The surface this nanobody covered combined a hydrophobic patch, formed by a strand and the C-terminal helix, with the end of the chain and a charged spot on an N-terminal helix. It belonged to an HU family DNA-binding protein from Candidatus Midichloriaceae.

Target sequence: MNKSDFVDGLSKELGKSKAETARLLDSVLKHVVNTVTQNDELQFIGFGTFKKKDIAERKVRTPKGTVAKVRAQKRISFTVGKEFKRIVNGE

Starting nanobody: QVQLVESGGGLVQAGDSLTLSCAASGRISGTYYMGWFRQHPGKEREFVASILSISGSTYYADSVKGRFTISRDDVKNMVYLQMNSLKPEDTAVYYCAAFVRLDPTRLLSFKFYWGQGTQVTVSS

Folding the sequences together gives this model.
Amino acid sequence: MNKSDFVDGLSKELGKSKAETARLLDSVLKHVVNTVTQNDELQFIGFGTFKKKDIAERKVRTPKGTVAKVRAQKRISFTVGKEFKRIVNGE
Amino acid sequence: QVQLVESGGGLVQAGDSLTLSCAASGRISGTYYMGWFRQHPGKEREFVASILSISGSTYYADSVKGRFTISRDDVKNMVYLQMNSLKPEDTAVYYCAAFVRLDPTRLLSFKFYWGQGTQVTVSS
């Protein structure tokens, strides 16, 4: 399933056009990204939690036996909520 | 409290058709969707088909697209699964499911209700 298929189904549920539904979805996803950019955590109780963590630069040994740097970066993760897990398991 | 009762399972030959029925009763006013899942021997239940209560939109697993059709009768509170061009790999226990909203003020406040299952066996 891709975004187009998702929007198609959602538009029917909401009783809105596909175009309007796509704009709403884009706005929601943009706001999630902006929130995590500006904060370390975004929690939707039951659904899950987005987190941002700073990962320091480190050195690793490549398969060729040389040393390479892995640059400092931000790691984004999502921890699935309890209700989400329960529902996916048919409970 | 939702009760679901499946019927219509049986033994058929490859290429045959079969219709499953599911009668729903109890507190069904919060039903988001109804659908069918199946369980092969020794496997977890897998999604087959669903129909949304408000929109009537239907969804199918890739393995059954073009062969199975889900429909409903809102007056009788029935859901049907028409299974055409049956294959031996369709052999499973088929379960009716209802996905029901419990608390509209809480995110993901839903519960699954399950029927007892009906056996479908497709011989080669």
């Amino acid at each position: 399933m891709n975004k187009s298929d998702f929007v198609d189904g959602l538009s029917k549920e909401l009783g809105k056009s596909k175009a309007e539904t796509a704009r709403l979805l884009d706005s929601v996803l943009k706001h999630v990204v902006n929130t995590v950019t500006q904060n370390d955590e975004l929690q939707f109780i039951g659904f899950g939690t987005f987190k941002k963590k700073d990962i320091a630069e480190r050195k690793v040994r490549t398969p060729k036996g040389t040393v390479a740097k892995v640059r400092a970066q931000k790691r984004i993760s999502f921890t699935v909520g309890k209700e989400f897990k329960r529902i996916v398991n048919g409970e | 409290q939702v009760q679901l009762v499946e019927s219509g399972g049986g033994l058929v030959q490859a290429g045959d058709s079969l219709t499953l029925s599911c009668a729903a009763s109890g507190r069904i006013s919060g039903t988001y969707y109804m659908g069918w899942f199946r369980q092969h021997p020794g496997k977890e239940r897998e999604f087959v088909a669903s129909i949304l209560s408000i929109s009537g939109s239907t969804y199918y697993a890739d393995s059954v697209k073009g062969r199975f059709t889900i429909s409903r009768d809102d007056v009788k509170n029935m859901v049907y699964l028409q299974m055409n061009s049956l294959k031996p790999e369709d052999t499973a226990v088929y379960y009716c499911a209802a996905f029901v909203r419990l608390d509209p003020t809480r995110l993901l406040s839903f519960k699954f209700y399950w029927g007892q299952g009906t056996q479908v066996t497709v011989s080669s």

Every structure and outcome here was a computer prediction, with nothing measured at the bench. Numbering runs sequentially along each chain, without an antibody scheme. Each design was built on, and compared with, the best so far, called the incumbent.

## Design 1

The Y32S/Y59I/L107F variant was predicted to bind worse. In CDR1, Tyr32 had packed against and hydrogen-bonded to target Glu13, and the short serine did neither. Ile59 lost a glancing contact with target Gly9, while Phe107 lay against target Phe47 as leucine had. Losing the Glu13 contact seemed the likeliest cause, though it was not isolated.

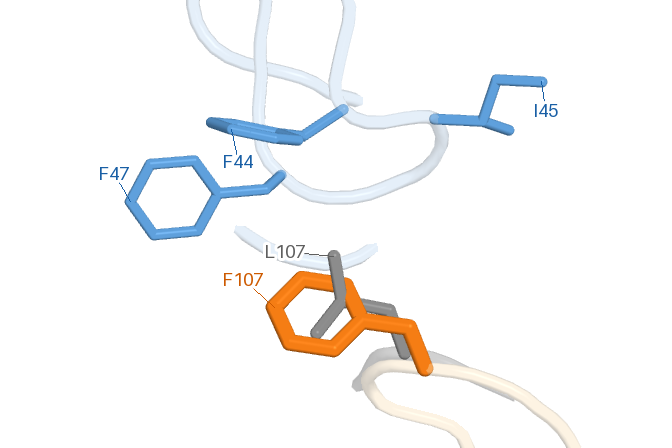
L107F, with the old side chain gray, the new one orange, and target Phe44, Ile45 and Phe47 blue. The close-ups each come from a single predicted structure, whose polar contacts are dashed; the text follows the consensus of the predictions, so the two can differ.

## Design 2

With L107R/F110Y/F112H, the binder's modelled hold loosened sharply, and no reliable pose emerged. In CDR3, Leu107 had covered target Phe47, and Phe112 had rested on target Ile87, Gly90 and Glu91. A charged arginine and a smaller, polar histidine probably suited that packing poorly.

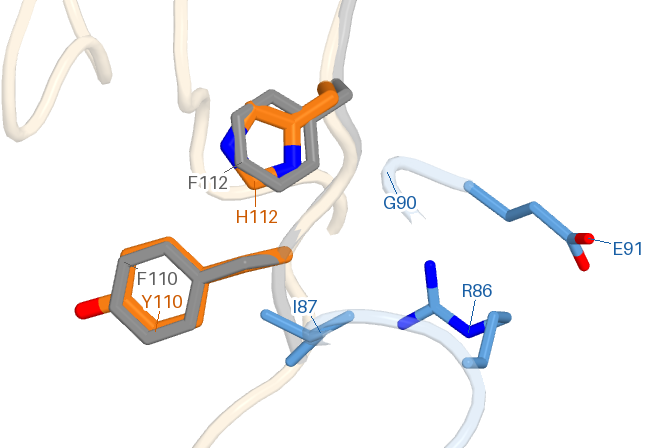
F112H and F110Y overlaid on the incumbent's pose, beside target Arg86, Ile87, Gly90 and Glu91.

## Design 3

Introducing L107I/L108I/F112D brought a steep decline in predicted binding. Leu108 had nestled among target Phe47, Glu83, Phe84 and Ile87, where isoleucine's different branching might not fit. Aspartate also replaced a ring with negative charge near target Glu91. The new pose was too uncertain to check either idea.

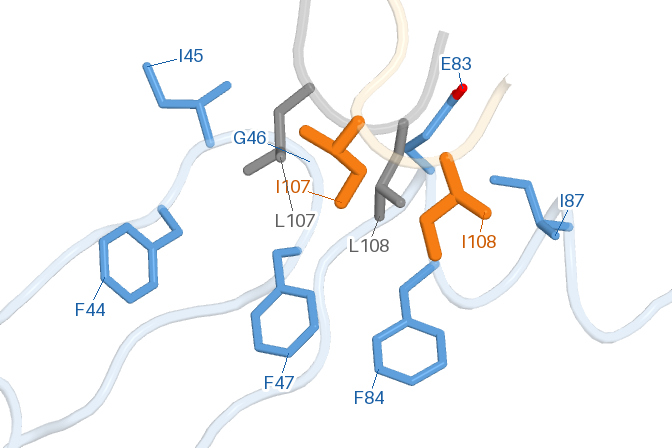
L108I and L107I with target Phe44, Phe47, Glu83, Phe84 and Ile87.

## Design 4

When Y59I/F99L/F110D went into the binder, expected affinity fell. In CDR3, Phe99 had touched target Ile87, and Phe110 had made a backbone hydrogen bond to target Arg86. Aspartate could in principle keep that bond, but without a dependable pose the contacts left the loss unexplained.

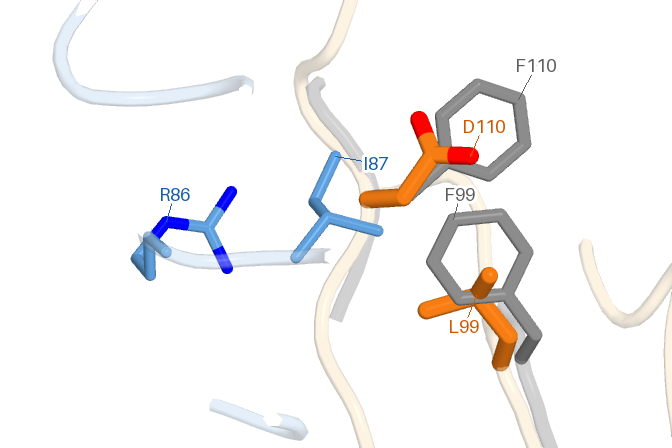
F110D and F99L near target Arg86 and Ile87.

## Design 5

The F99M/L107I/F112L variant bound far worse in the prediction and could not be placed with confidence. All three side chains stayed hydrophobic, but the rings at 99 and 112 that had met target Ile87 were gone. This suggested that greasiness alone was not enough.

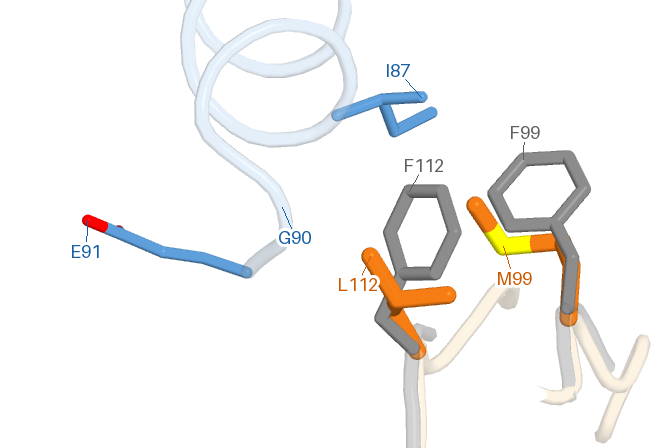
F112L and F99M laid onto the incumbent's pose, with target Ile87, Gly90 and Glu91.

## Design 6

With S55T/F99R/L107P, the computed hold weakened greatly, leaving the pose unresolved. Ser55 in CDR2 had only grazed target Lys12 and Glu13. The likelier culprits were a charge beside target Ile87 and a proline constraining the loop where it had met target Phe47.

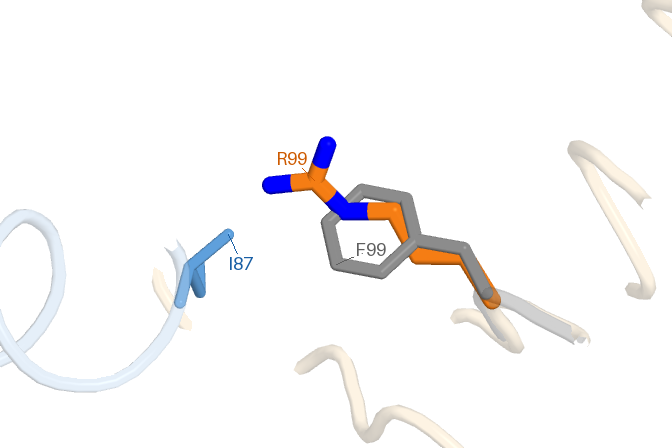
F99R superimposed on the incumbent's pose, next to target Ile87.

## Design 7

Introducing Y32R/L107D/F112N gave a large drop in modelled binding, with no trustworthy placement. Arginine might have paired with target Glu13, but the other substitutions put small polar groups where hydrophobic ones had covered target Phe47 and Ile87, which plausibly cost more.

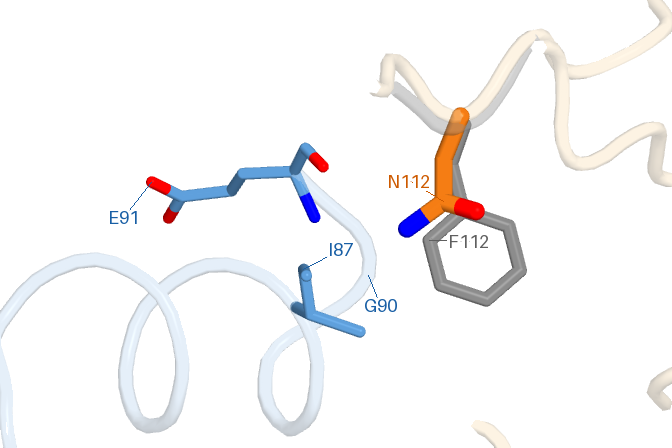
F112N on the incumbent's pose, with target Ile87, Gly90 and Glu91.

## Design 8

Putting S55K/L108F into the binder made predicted affinity fall steeply, and the pose became uncertain. Phenylalanine may have been too bulky for the space Leu108 filled by target Phe47 and Phe84. Lys55 may also have been repelled by target Lys12.

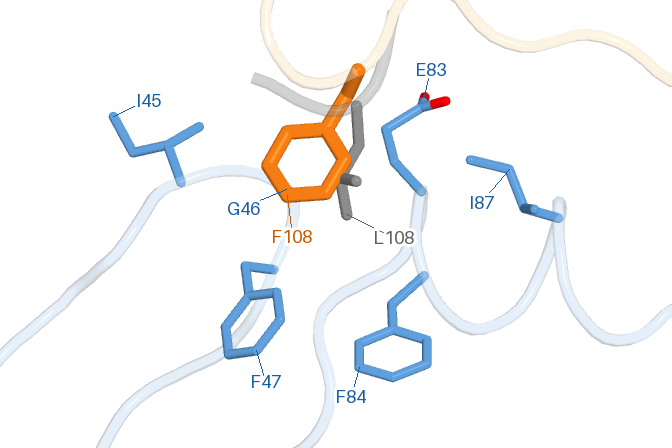
L108F among target Ile45, Gly46, Phe47, Glu83, Phe84 and Ile87.

## Design 9

The F99Y/F110V variant was expected to bind much worse. Tyrosine added a hydroxyl near the nonpolar target Ile87, and beta-branched valine could have disturbed the backbone that bonded to target Arg86. No credible pose was available to separate these possibilities.

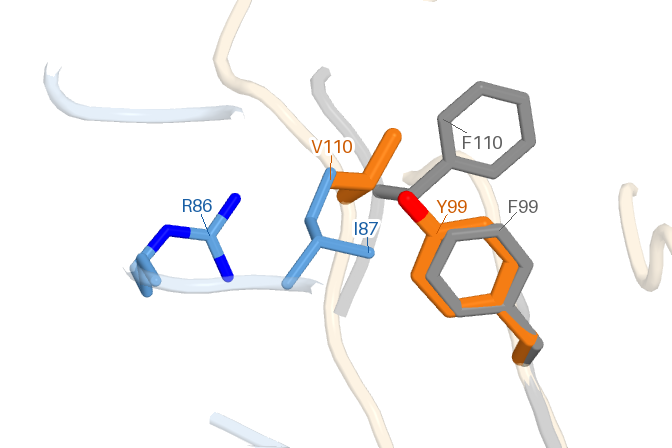
F110V and F99Y overlaid on the incumbent's pose, by target Arg86 and Ile87.

## Design 10

With F99S/F112Y, the predicted grip slackened severely, and the new contacts were unreliable. Both phenylalanines had leaned on target Ile87. Serine offered little surface to replace that packing, while tyrosine kept its ring but added a hydroxyl that may have lacked a partner.

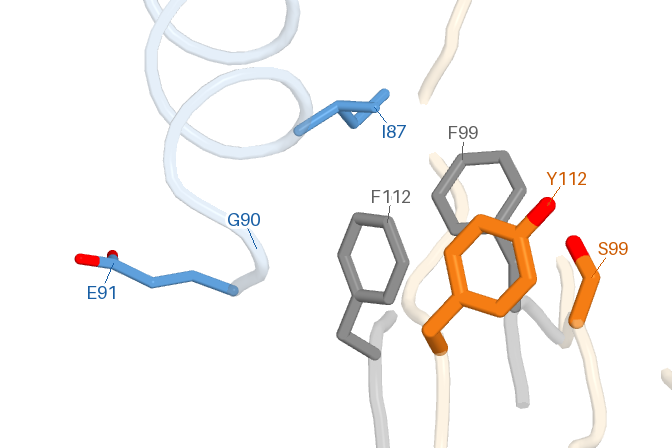
F112Y and F99S with target Ile87, Gly90 and Glu91.

## Design 11

Introducing S55A/L108F/F110I produced a major decline in computed binding, without a settled pose. Phe108 had now fared badly alongside different substitutions, strengthening the suspicion that it crowded target Phe47 and Phe84. Ile110, at the backbone link to target Arg86, could also have contributed.

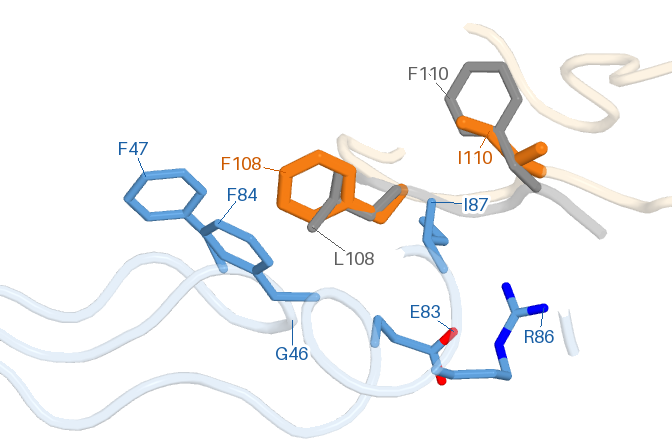
L108F and F110I near target Phe47, Glu83, Phe84, Arg86 and Ile87.

## Design 12

When Y32K/F99Y/L108T went in, modelled affinity dropped a long way, and the binder's position was unclear. Threonine was probably too small and polar for Leu108's hydrophobic niche, although the residues facing target Glu13 and Ile87 at 32 and 99 had changed too.

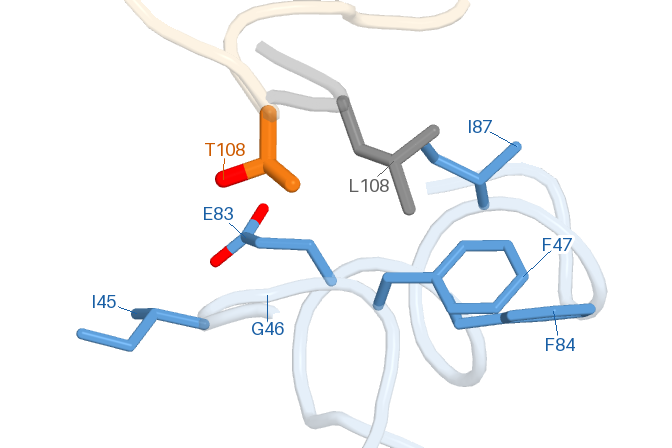
L108T laid onto the incumbent's pose, among target Phe47, Glu83, Phe84 and Ile87.

## Design 13

The Y32R/F99Y variant was computed to bind far worse, again with no convincing pose. Any attraction between Arg32 and target Glu13 apparently failed to offset removing Tyr32's ring and adding a hydroxyl near target Ile87. Neither substitution was tested alone, and the starting nanobody remained the incumbent.

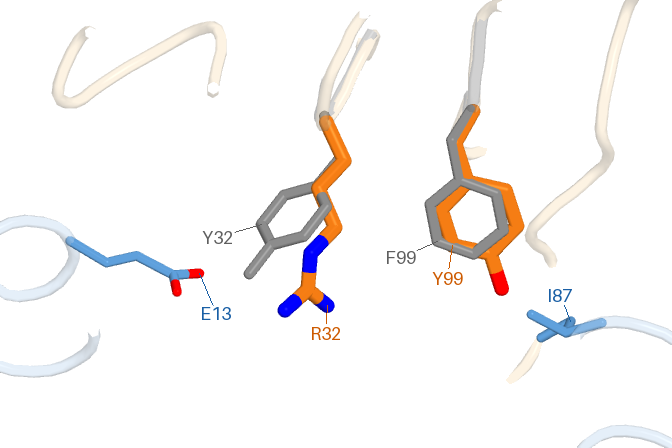
Y32R and F99Y on the incumbent's pose, with target Glu13 and Ile87.

## Design 14

With L107I/S109G/F112W, the predicted hold tightened. Trp112 kept the packing on target Ile87, Gly90 and Glu91 and the backbone-to-backbone bond with Glu91. It also donated a hydrogen bond to the backbone of Ile87, which phenylalanine's ring cannot do. Residue 107 switched from target Phe47 to Phe44, and 109 made no lasting contact before or after. Tryptophan was an appealing but unproven explanation, and all three substitutions were carried forward.

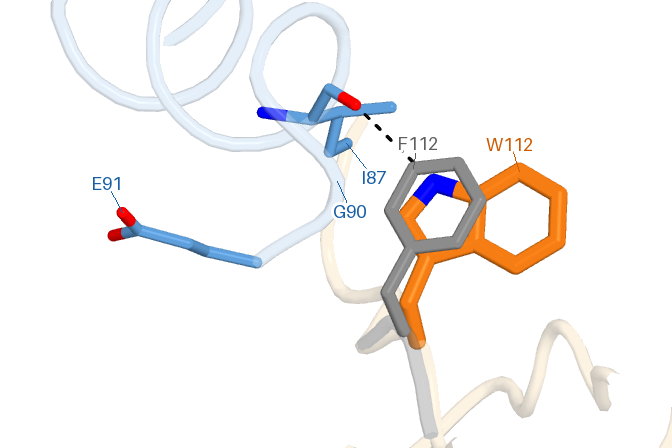
F112W beside target Ile87, Gly90 and Glu91.

## Design 15

Introducing I28T/S53W gave an improvement in predicted binding. Neither position 28 in CDR1 nor 53 in CDR2 touched the target consistently, before or after, so the contacts did not explain the gain. Both substitutions joined the incumbent.

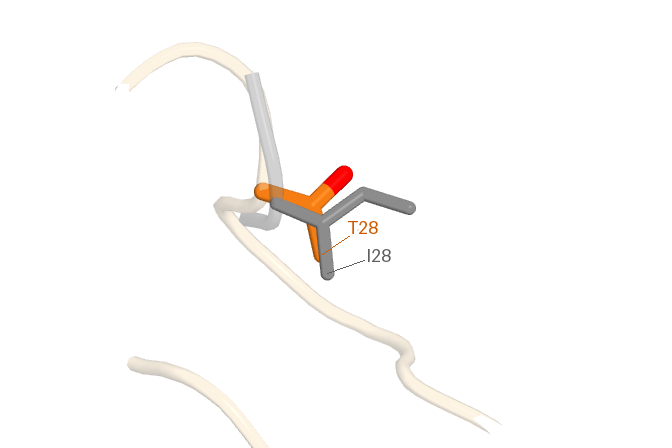
I28T, with no target residue near enough to draw.

## Design 16

When T31I/L52N/F99L went into the binder, expected affinity rose. In CDR2, Leu52 had rested against target Glu13, and Asn52 hydrogen-bonded to it instead, arguably a better match for a carboxylate. Leu99 still met target Ile87, and residue 31 stayed without a steady contact. Binder Ile54, Ser55 and Phe110 gained packing on target Glu13, Lys12 and Ile87, respectively. The three substitutions shared the credit, and this became the incumbent.

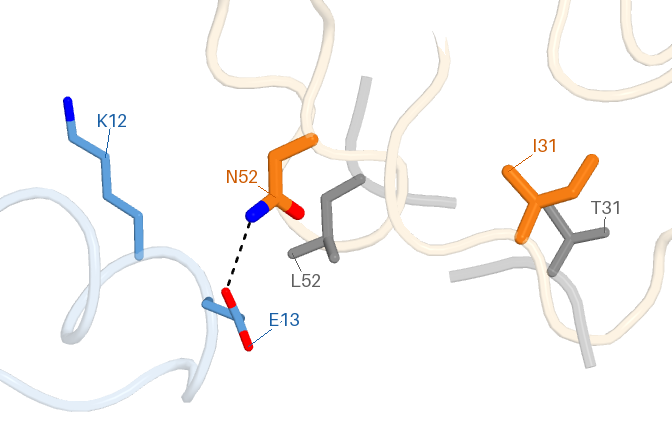
L52N and T31I with target Lys12 and Glu13.

## Design 17

The I107V/L108N/K111I variant was predicted to bind worse. Val107 lost target Phe44 and only brushed Ile45. Asn108 kept target Glu83 and Ile87 and gained hydrogen bonds to Gly46 and Arg86, but gave up Phe47 and Phe84. Residue 111 still just skimmed target Arg86 and Glu91. The new bonds apparently did not repay the lost contact with aromatic rings.

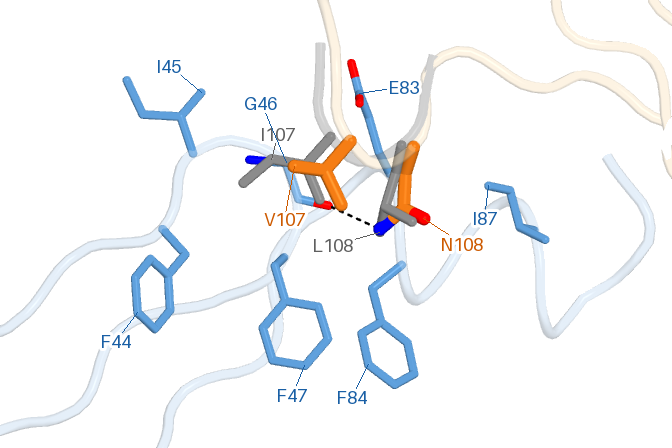
L108N and I107V among target Phe44, Ile45, Gly46, Phe47, Glu83, Phe84 and Ile87.

## Design 18

With L99I/F110P, the modelled hold loosened drastically, and no firm pose remained. Both original residues had packed against target Ile87. Proline lacks an amide hydrogen and restricts the backbone, so it may have broken the bond to target Arg86, while isoleucine's branching may have fitted poorly at 99.

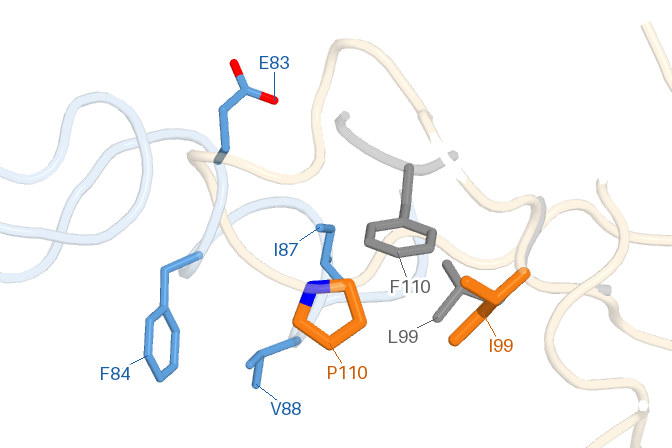
F110P and L99I overlaid on the incumbent's pose, with target Glu83, Phe84, Ile87 and Val88.

## What this target wanted

The best overall was design 16, carrying I28T/T31I/L52N/S53W/F99L/L107I/S109G/F112W. It was predicted to bind far better than the start, with moderate confidence in its interface.

Final nanobody: QVQLVESGGGLVQAGDSLTLSCAASGRTSGIYYMGWFRQHPGKEREFVASINWISGSTYYADSVKGRFTISRDDVKNMVYLQMNSLKPEDTAVYYCAALVRLDPTRILGFKWYWGQGTQVTVSS

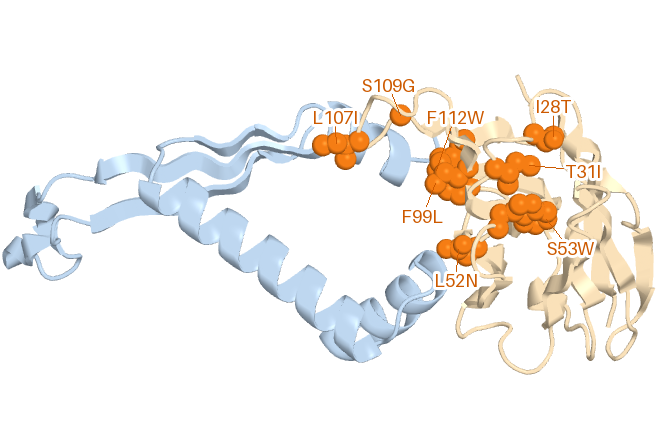
The final complex, with the target pale blue, the binder pale orange and side chains differing from the start as orange spheres.

The predictions favored a closely fitted, hydrophobic CDR3. Leu108 sat among target Phe47, Glu83, Phe84 and Ile87, Ile107 reached target Phe44, and Leu99, Phe110 and Trp112 gathered around target Ile87. At 112, the favored side chain was a large aromatic that could also bond to the target backbone. Around this core, Phe110's backbone bonded to target Arg86, framework Trp114 held target Gly90, and Arg106 formed a salt bridge with target Glu83.

On the target's N-terminal helix, the predictions favored neutral hydrogen-bond donors for Glu13, namely binder Tyr32 and Asn52, supported by packing from Ile54 and Ser55.

Because substitutions always came in groups, the warnings are inferences. The predictions argued against replacing Tyr32, Leu108 or Phe110, against charge or proline at 107, against polar residues including tyrosine at 99, and against anything smaller than phenylalanine at 112. They also disfavored trading hydrophobic cover of the target's phenylalanines for extra hydrogen bonds.